Side-chain edits to a minibinder against YjcQ

The site on the YjcQ protein poses a mixed chemical problem. Its helices expose aromatic and aliphatic side chains alongside lysines, while neighboring loops carry amides and carboxylates. A binder must cover the nonpolar surface while finding partners for the polar groups it removes from water.

Target sequence: MSNNDFFTVAYKILSYLKFCYENGQTPDPNVLNADTFNVSKVQFGNTLEMLADHGYISGIQFHSTKMGKTYSSLLDLKITIEGLQYLAENSMMKKAYRIFKEVKDWLPLV

Starting minibinder, 73 residues: QEEAERLIRQHFIKAKELALVLIKKSKKSENAKQFGKAHAQDDAEAFEAAAEDGSENAGEYAREMRRLGKLLN

This is the structural model for those sequences.
Amino acid sequence: MSNNDFFTVAYKILSYLKFCYENGQTPDPNVLNADTFNVSKVQFGNTLEMLADHGYISGIQFHSTKMGKTYSSLLDLKITIEGLQYLAENSMMKKAYRIFKEVKDWLPLV
Amino acid sequence: QEEAERLIRQHFIKAKELALVLIKKSKKSENAKQFGKAHAQDDAEAFEAAAEDGSENAGEYAREMRRLGKLLN
Repeated sequence: MSNNDFFTVAYKILSYLKFCYENGQTPDPNVLNADTFNVSKVQFGNTLEMLADHGYISGIQFHSTKMGKTYSSLLDLKITIEGLQYLAENSMMKKAYRIFKEVKDWLPLV
Repeated sequence: QEEAERLIRQHFIKAKELALVLIKKSKKSENAKQFGKAHAQDDAEAFEAAAEDGSENAGEYAREMRRLGKLLN
């Protein structure tokens, strides 16, 4: 059983970037790192790459090296409109809430 | 209902984990402190909503998240 589910880590990263957006702050390297989200550095980088590939974040570049992939400074990292929409539609609490309401006595909304 | 309670509990475990890390980092980062406050409040409100809709355990989770938020003040 993995405690480091991709969707949980992605949700936390996007939530932080949404906070930065809302407060006019650049991402803090002391927060936006693998340690904060309890994942390996490899998983953190892979998650960032997947978020960028789906258009949920911008302001990051990835480079392949002999030692593996690296990425640019995260100081310009920004959540996109697509990322904000993803947060609104796909939070774990919203999924739980929809399932909970389905069990009660109403039609499913998907 | 069993699946919904499982998902809520999973969210609580992950939310508490992040809050504890942000409490630790808040000593050297105002950004971490403010994010930690916002995170704790948002999740407490979500857990309270789930408890209002009948979740058996979400009330306890909400109280714990509010306790962690106070450590960031």

All structures here are computed, so every effect on binding is a prediction and none is a measurement. Each mutant is compared with its parent, the best design at that point. Edited positions belong to the binder, and target residues are labeled as such.

(1) Q1S shortens the N-terminal glutamine, which rests against target V103. The edit merits attention because it greatly improves predicted binding, and this mutant becomes the parent. Serine only grazes target I99 and F100, and several contacts shift elsewhere. A small residue may let the terminus settle more easily, but the contacts do not explain so large a gain.

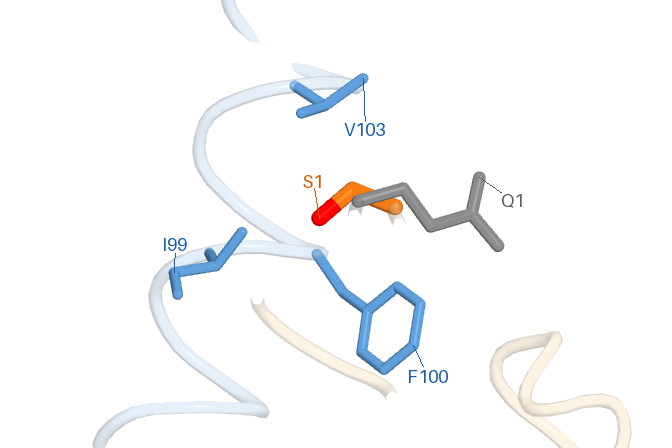
Q1S near target I99, F100 and V103, with the old side chain gray, the new one orange and target residues blue. Each close-up shows one of several predicted models, with close polar atoms joined by dashes; some don't hold up in repeat predictions, and the text doesn't count them.

(2) V21T adds a hydroxyl where helix 1 meets target T36. It probably makes no difference to predicted binding, and the parent stays. Threonine keeps the same contact, presumably because it closely matches valine in shape.

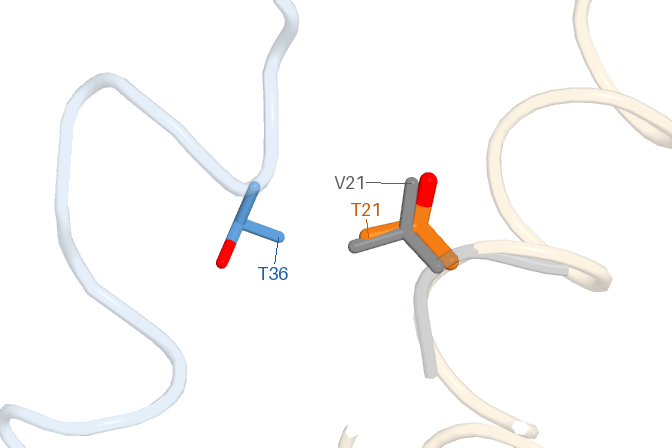
V21T beside target T36.

(3) K25R replaces a helix 1 lysine that forms a salt bridge with target D35 and hydrogen bonds to target N33, T36 and the N30 backbone. Modeled binding seems far weaker than the parent's. Arginine retains the bonds to target N30 and T36 but loses N33 and D35. Positive charge alone appears insufficient, perhaps because the flat guanidinium fits poorly among partners that surround a compact ammonium group.

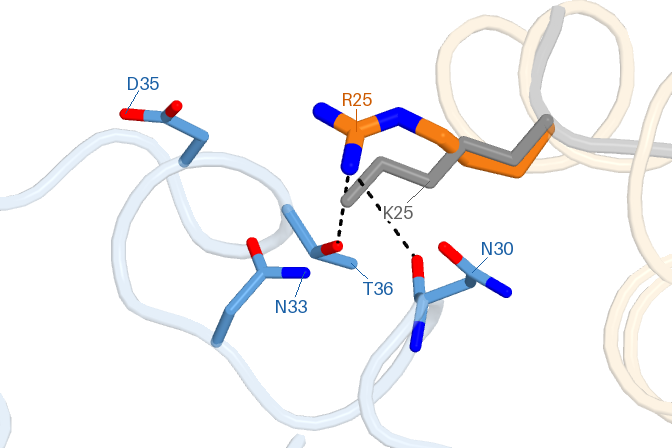
K25R with target N30, N33, D35 and T36.

(4) A32V enlarges a helix 2 alanine that lightly brushes target V31. The edit is notable for sharply impairing predicted binding. Valine contacts target N30 and V31, and binder F35 also reaches target V31. These added contacts do not account for the loss, though a branched side chain may crowd the loop or strain the helix.

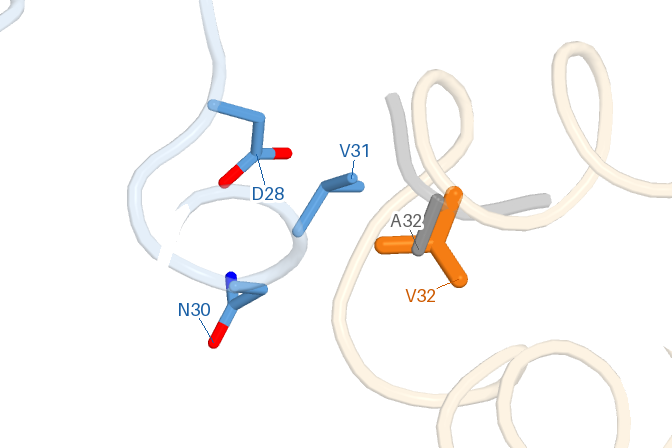
A32V near target D28, N30 and V31.

(5) S1Y puts an aromatic ring at the terminus, where serine skims target I99 and F100. It probably impairs binding severely, according to the prediction. Tyrosine lies against target V103, as glutamine did. Both larger residues fare much worse than serine, which suggests that bulk here costs more than the contact returns.

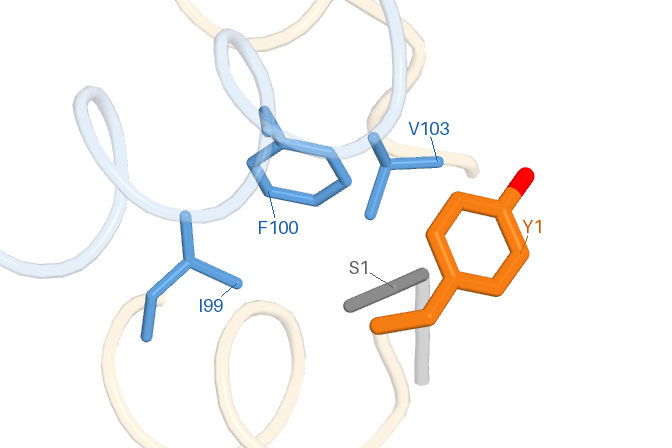
S1Y with target I99, F100 and V103.

(6) L18V shortens a helix 1 leucine that lies along target K12. Computed binding seems weaker than the parent's. Valine touches target K12 and F37, but that lysine exchanges its bonds to binder K14 and E17 for bonds to binder H39 and D43. Leucine may hold it in a more favorable arrangement.

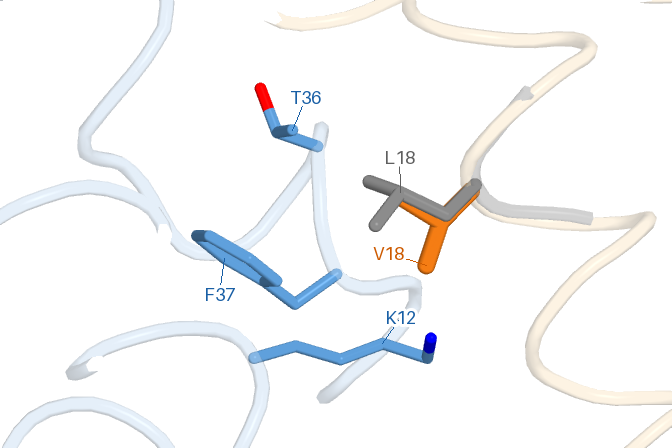
L18V near target K12, T36 and F37.

(7) N31E replaces a helix 2 asparagine that hydrogen bonds to target Y16 and Q25 and sits against target D28. The edit is of interest because it weakens predicted binding. Glutamate keeps the bond to target Y16 and adds one to the D28 backbone, but loses Q25. Repulsion from the nearby carboxylate of target D28 is a likely cost.

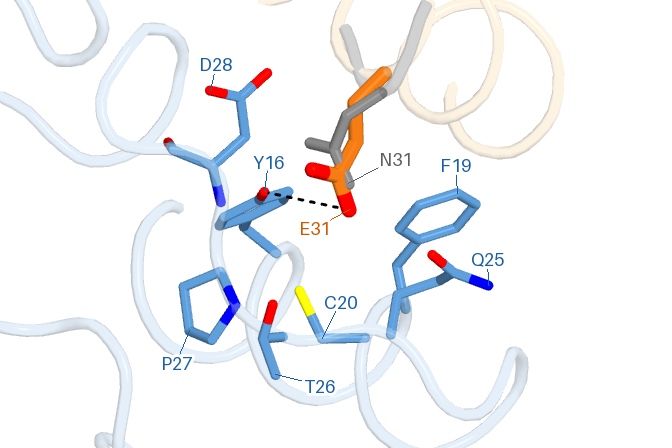
N31E with target Y16, Q25 and D28.

(8) N31D keeps the size of the asparagine between target Y16, Q25 and D28 but makes it acidic. It is also expected to impair binding. Aspartate retains the bond to target Y16, loses Q25 and places negative charge beside D28. Since acids of both lengths fare worse, charge and the missing amide donor probably matter more than reach.

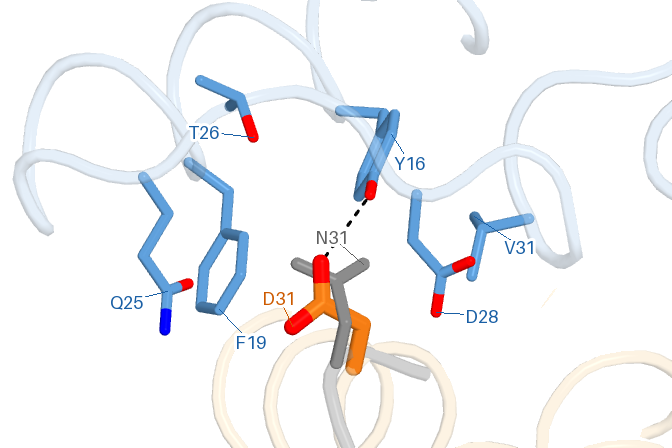
N31D with target Y16, Q25 and D28.

(9) K25Y exchanges the lysine bonded to target N30, N33, D35 and T36 for a neutral aromatic residue. Predicted affinity seems far lower than the parent's. Tyrosine merely leans on target T36, with none of the lysine's polar bonds. Together with K25R, this suggests that the intact network is important.

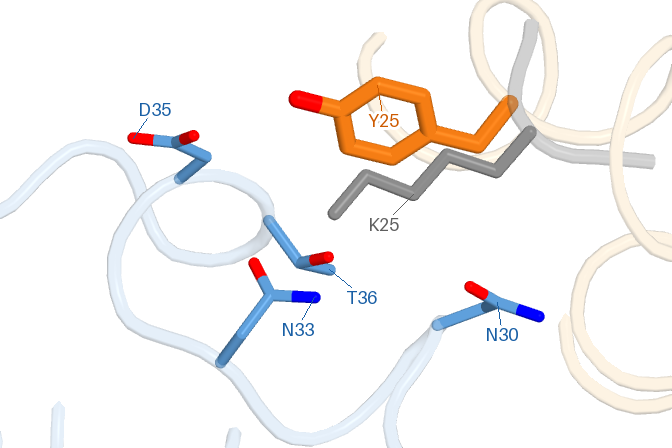
K25Y with target N30, N33, D35 and T36.

(10) F35W enlarges the helix 2 ring that covers target S15, Y16 and F19. The edit is informative because it leaves predicted binding about the same, and the parent stays. Tryptophan keeps target Y16 and F19 and trades S15 for V31 and F37, while binder E17 loses its salt bridge to target K12. The gains and losses may cancel.

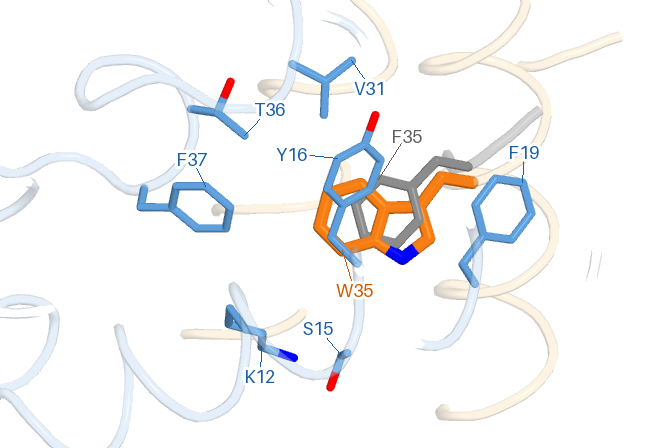
F35W among target S15, Y16, F19, V31 and F37.

(11) F35V removes the ring from the same patch of target S15, Y16 and F19. It probably lowers modeled affinity. Valine touches target Y16, F19 and C20 but not S15, and binder K25 loses its bond to target N33. The patch appears to need the broad surface that either aromatic residue provides.

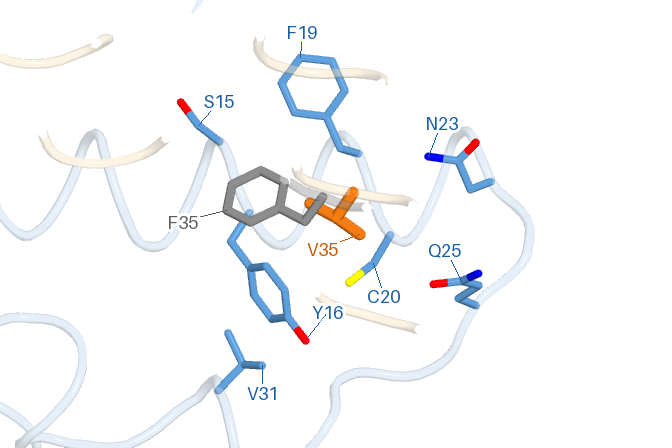
F35V near target S15, Y16, F19 and C20.

(12) D53M replaces a helix 2 aspartate that makes only glancing contact with target Y97, F100 and K104 in the parent. Predicted binding seems stronger, and the mutant becomes the parent, Q1S+D53M. Methionine settles against target Y97 and F100, and binder E3 gains contact with target I99. A flexible nonpolar chain plausibly suits the two rings better than a strongly hydrated carboxylate.

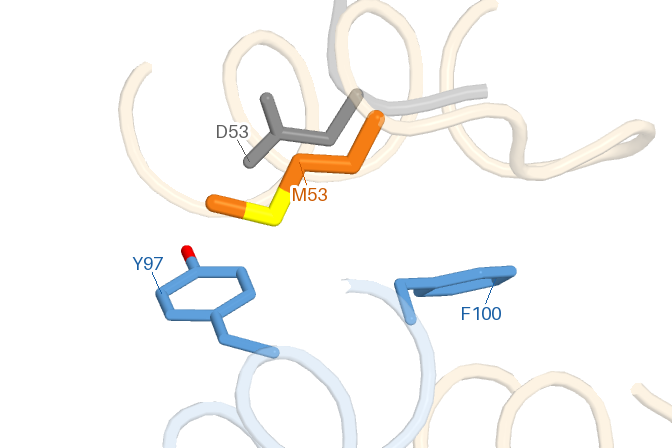
D53M beside target Y97 and F100.

(13) A4W adds bulk at a helix 1 alanine nestled among target A96, I99 and F100. The edit deserves a look because it impairs computed binding. Tryptophan touches only target F100, while binder L7 loses target M92 and K95 and binder I8 loses target M93. The indole probably keeps the helices from approaching closely.

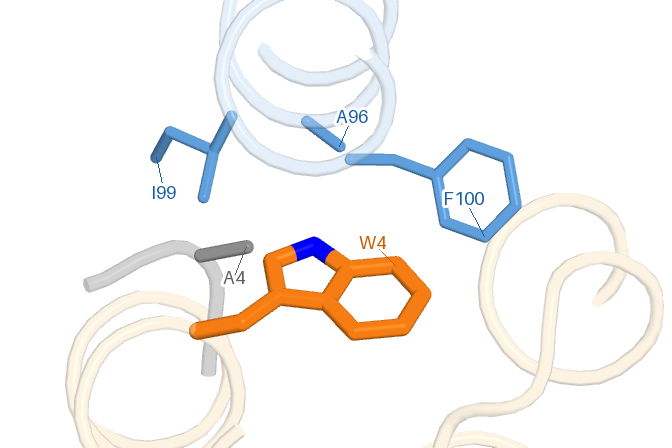
A4W with target A96, I99 and F100.

(14) I8K introduces a charge where helix 1 meets target M93, A96 and F100. It is predicted to weaken binding. Lysine contacts target I99 instead, the binder shifts on the target, and binder A4 loses target A96 and I99. The cost of burying a charge in this nonpolar patch may drive the movement.

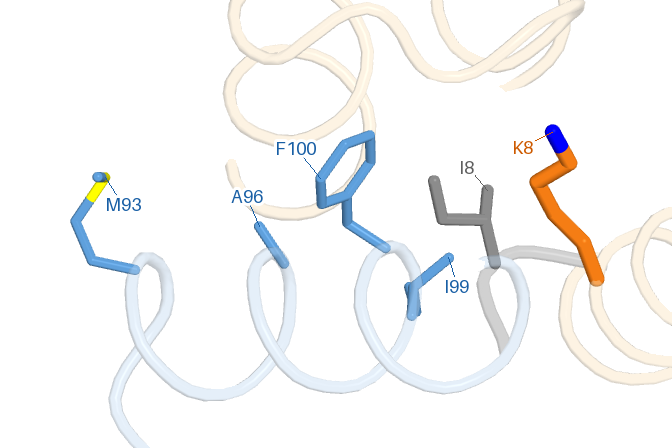
I8K among target M93, A96, I99 and F100.

(15) Q34M replaces a helix 2 glutamine that rests on target F19. Modeled binding strength seems level with that of the parent, which is retained. Methionine keeps target F19 and also reaches Q25, apparently to little benefit.

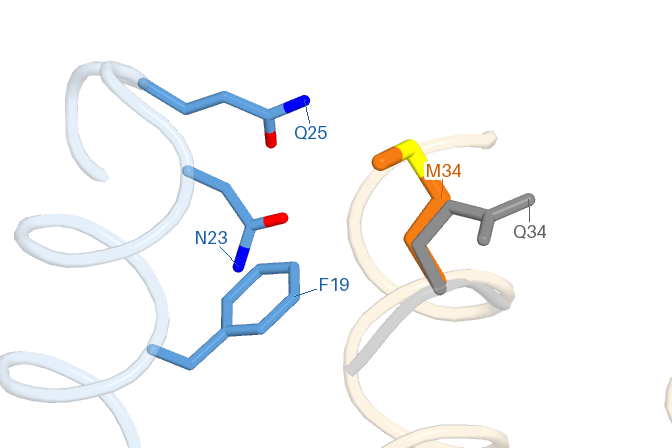
Q34M near target F19, N23 and Q25.

(16) H39W enlarges a helix 2 histidine that has no consistent contact with the target. The edit is worth noting because it improves predicted binding, and it is carried forward. Tryptophan lies against target Y11 and S15. The larger ring likely spans a gap and buries surface that histidine leaves open.

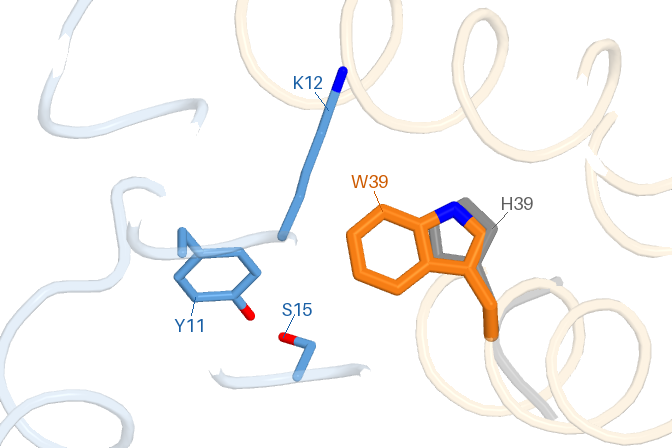
H39W with target Y11, K12 and S15.

(17) Q34L puts a branched nonpolar residue in place of the glutamine on target F19. It probably leaves predicted binding unchanged, and the parent stays. Leucine makes the same contact. Glutamine, methionine and leucine perform alike, suggesting that polarity matters little here.

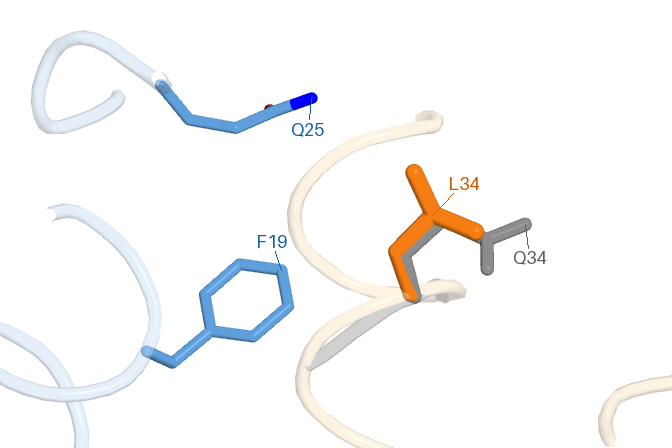
Q34L beside target F19 and Q25.

The best design overall is Q1S+H39W+D53M. Its interface is modeled with confidence, and its predicted binding is far better than that of the starting design.

Final sequence: SEEAERLIRQHFIKAKELALVLIKKSKKSENAKQFGKAWAQDDAEAFEAAAEMGSENAGEYAREMRRLGKLLN

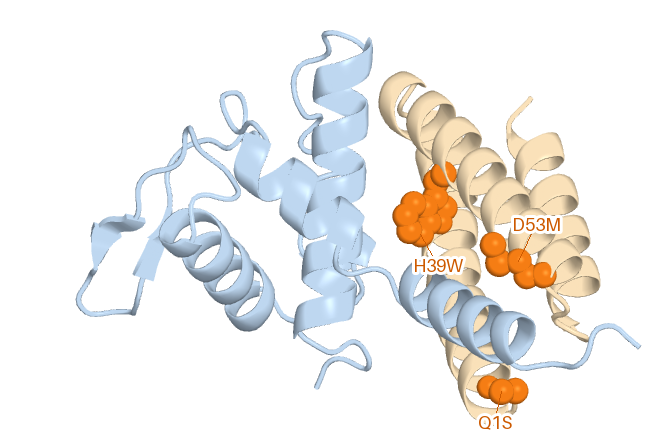
The final complex, with the target pale blue, the binder pale orange and the side chains of Q1S, H39W and D53M as orange spheres.

The predictions favor a binder that covers two nonpolar patches and satisfies the adjacent polar groups. On the target helix spanning M92 to F100, binder A4, L7, I8 and M53 supply close packing, with a small residue preferred at position 4 and nonpolar chains at 8 and 53. On target Y11, S15, Y16 and F19, large aromatic side chains are favored: phenylalanine or tryptophan at binder position 35 and tryptophan at 39.

Among the polar contacts, the predictions strongly favor lysine at binder position 25, facing target N30, N33, D35 and T36. They also prefer a neutral amide at 31 and leucine at 18, next to the salt bridge between binder E17 and target K12. Binder positions 21 and 34 tolerate the substitutions tested. The features to avoid in the binder are added bulk at 1, 4 and 32, valine at 18 or 35, positive charge at 8, negative charge at 31, and replacement of K25, even by arginine.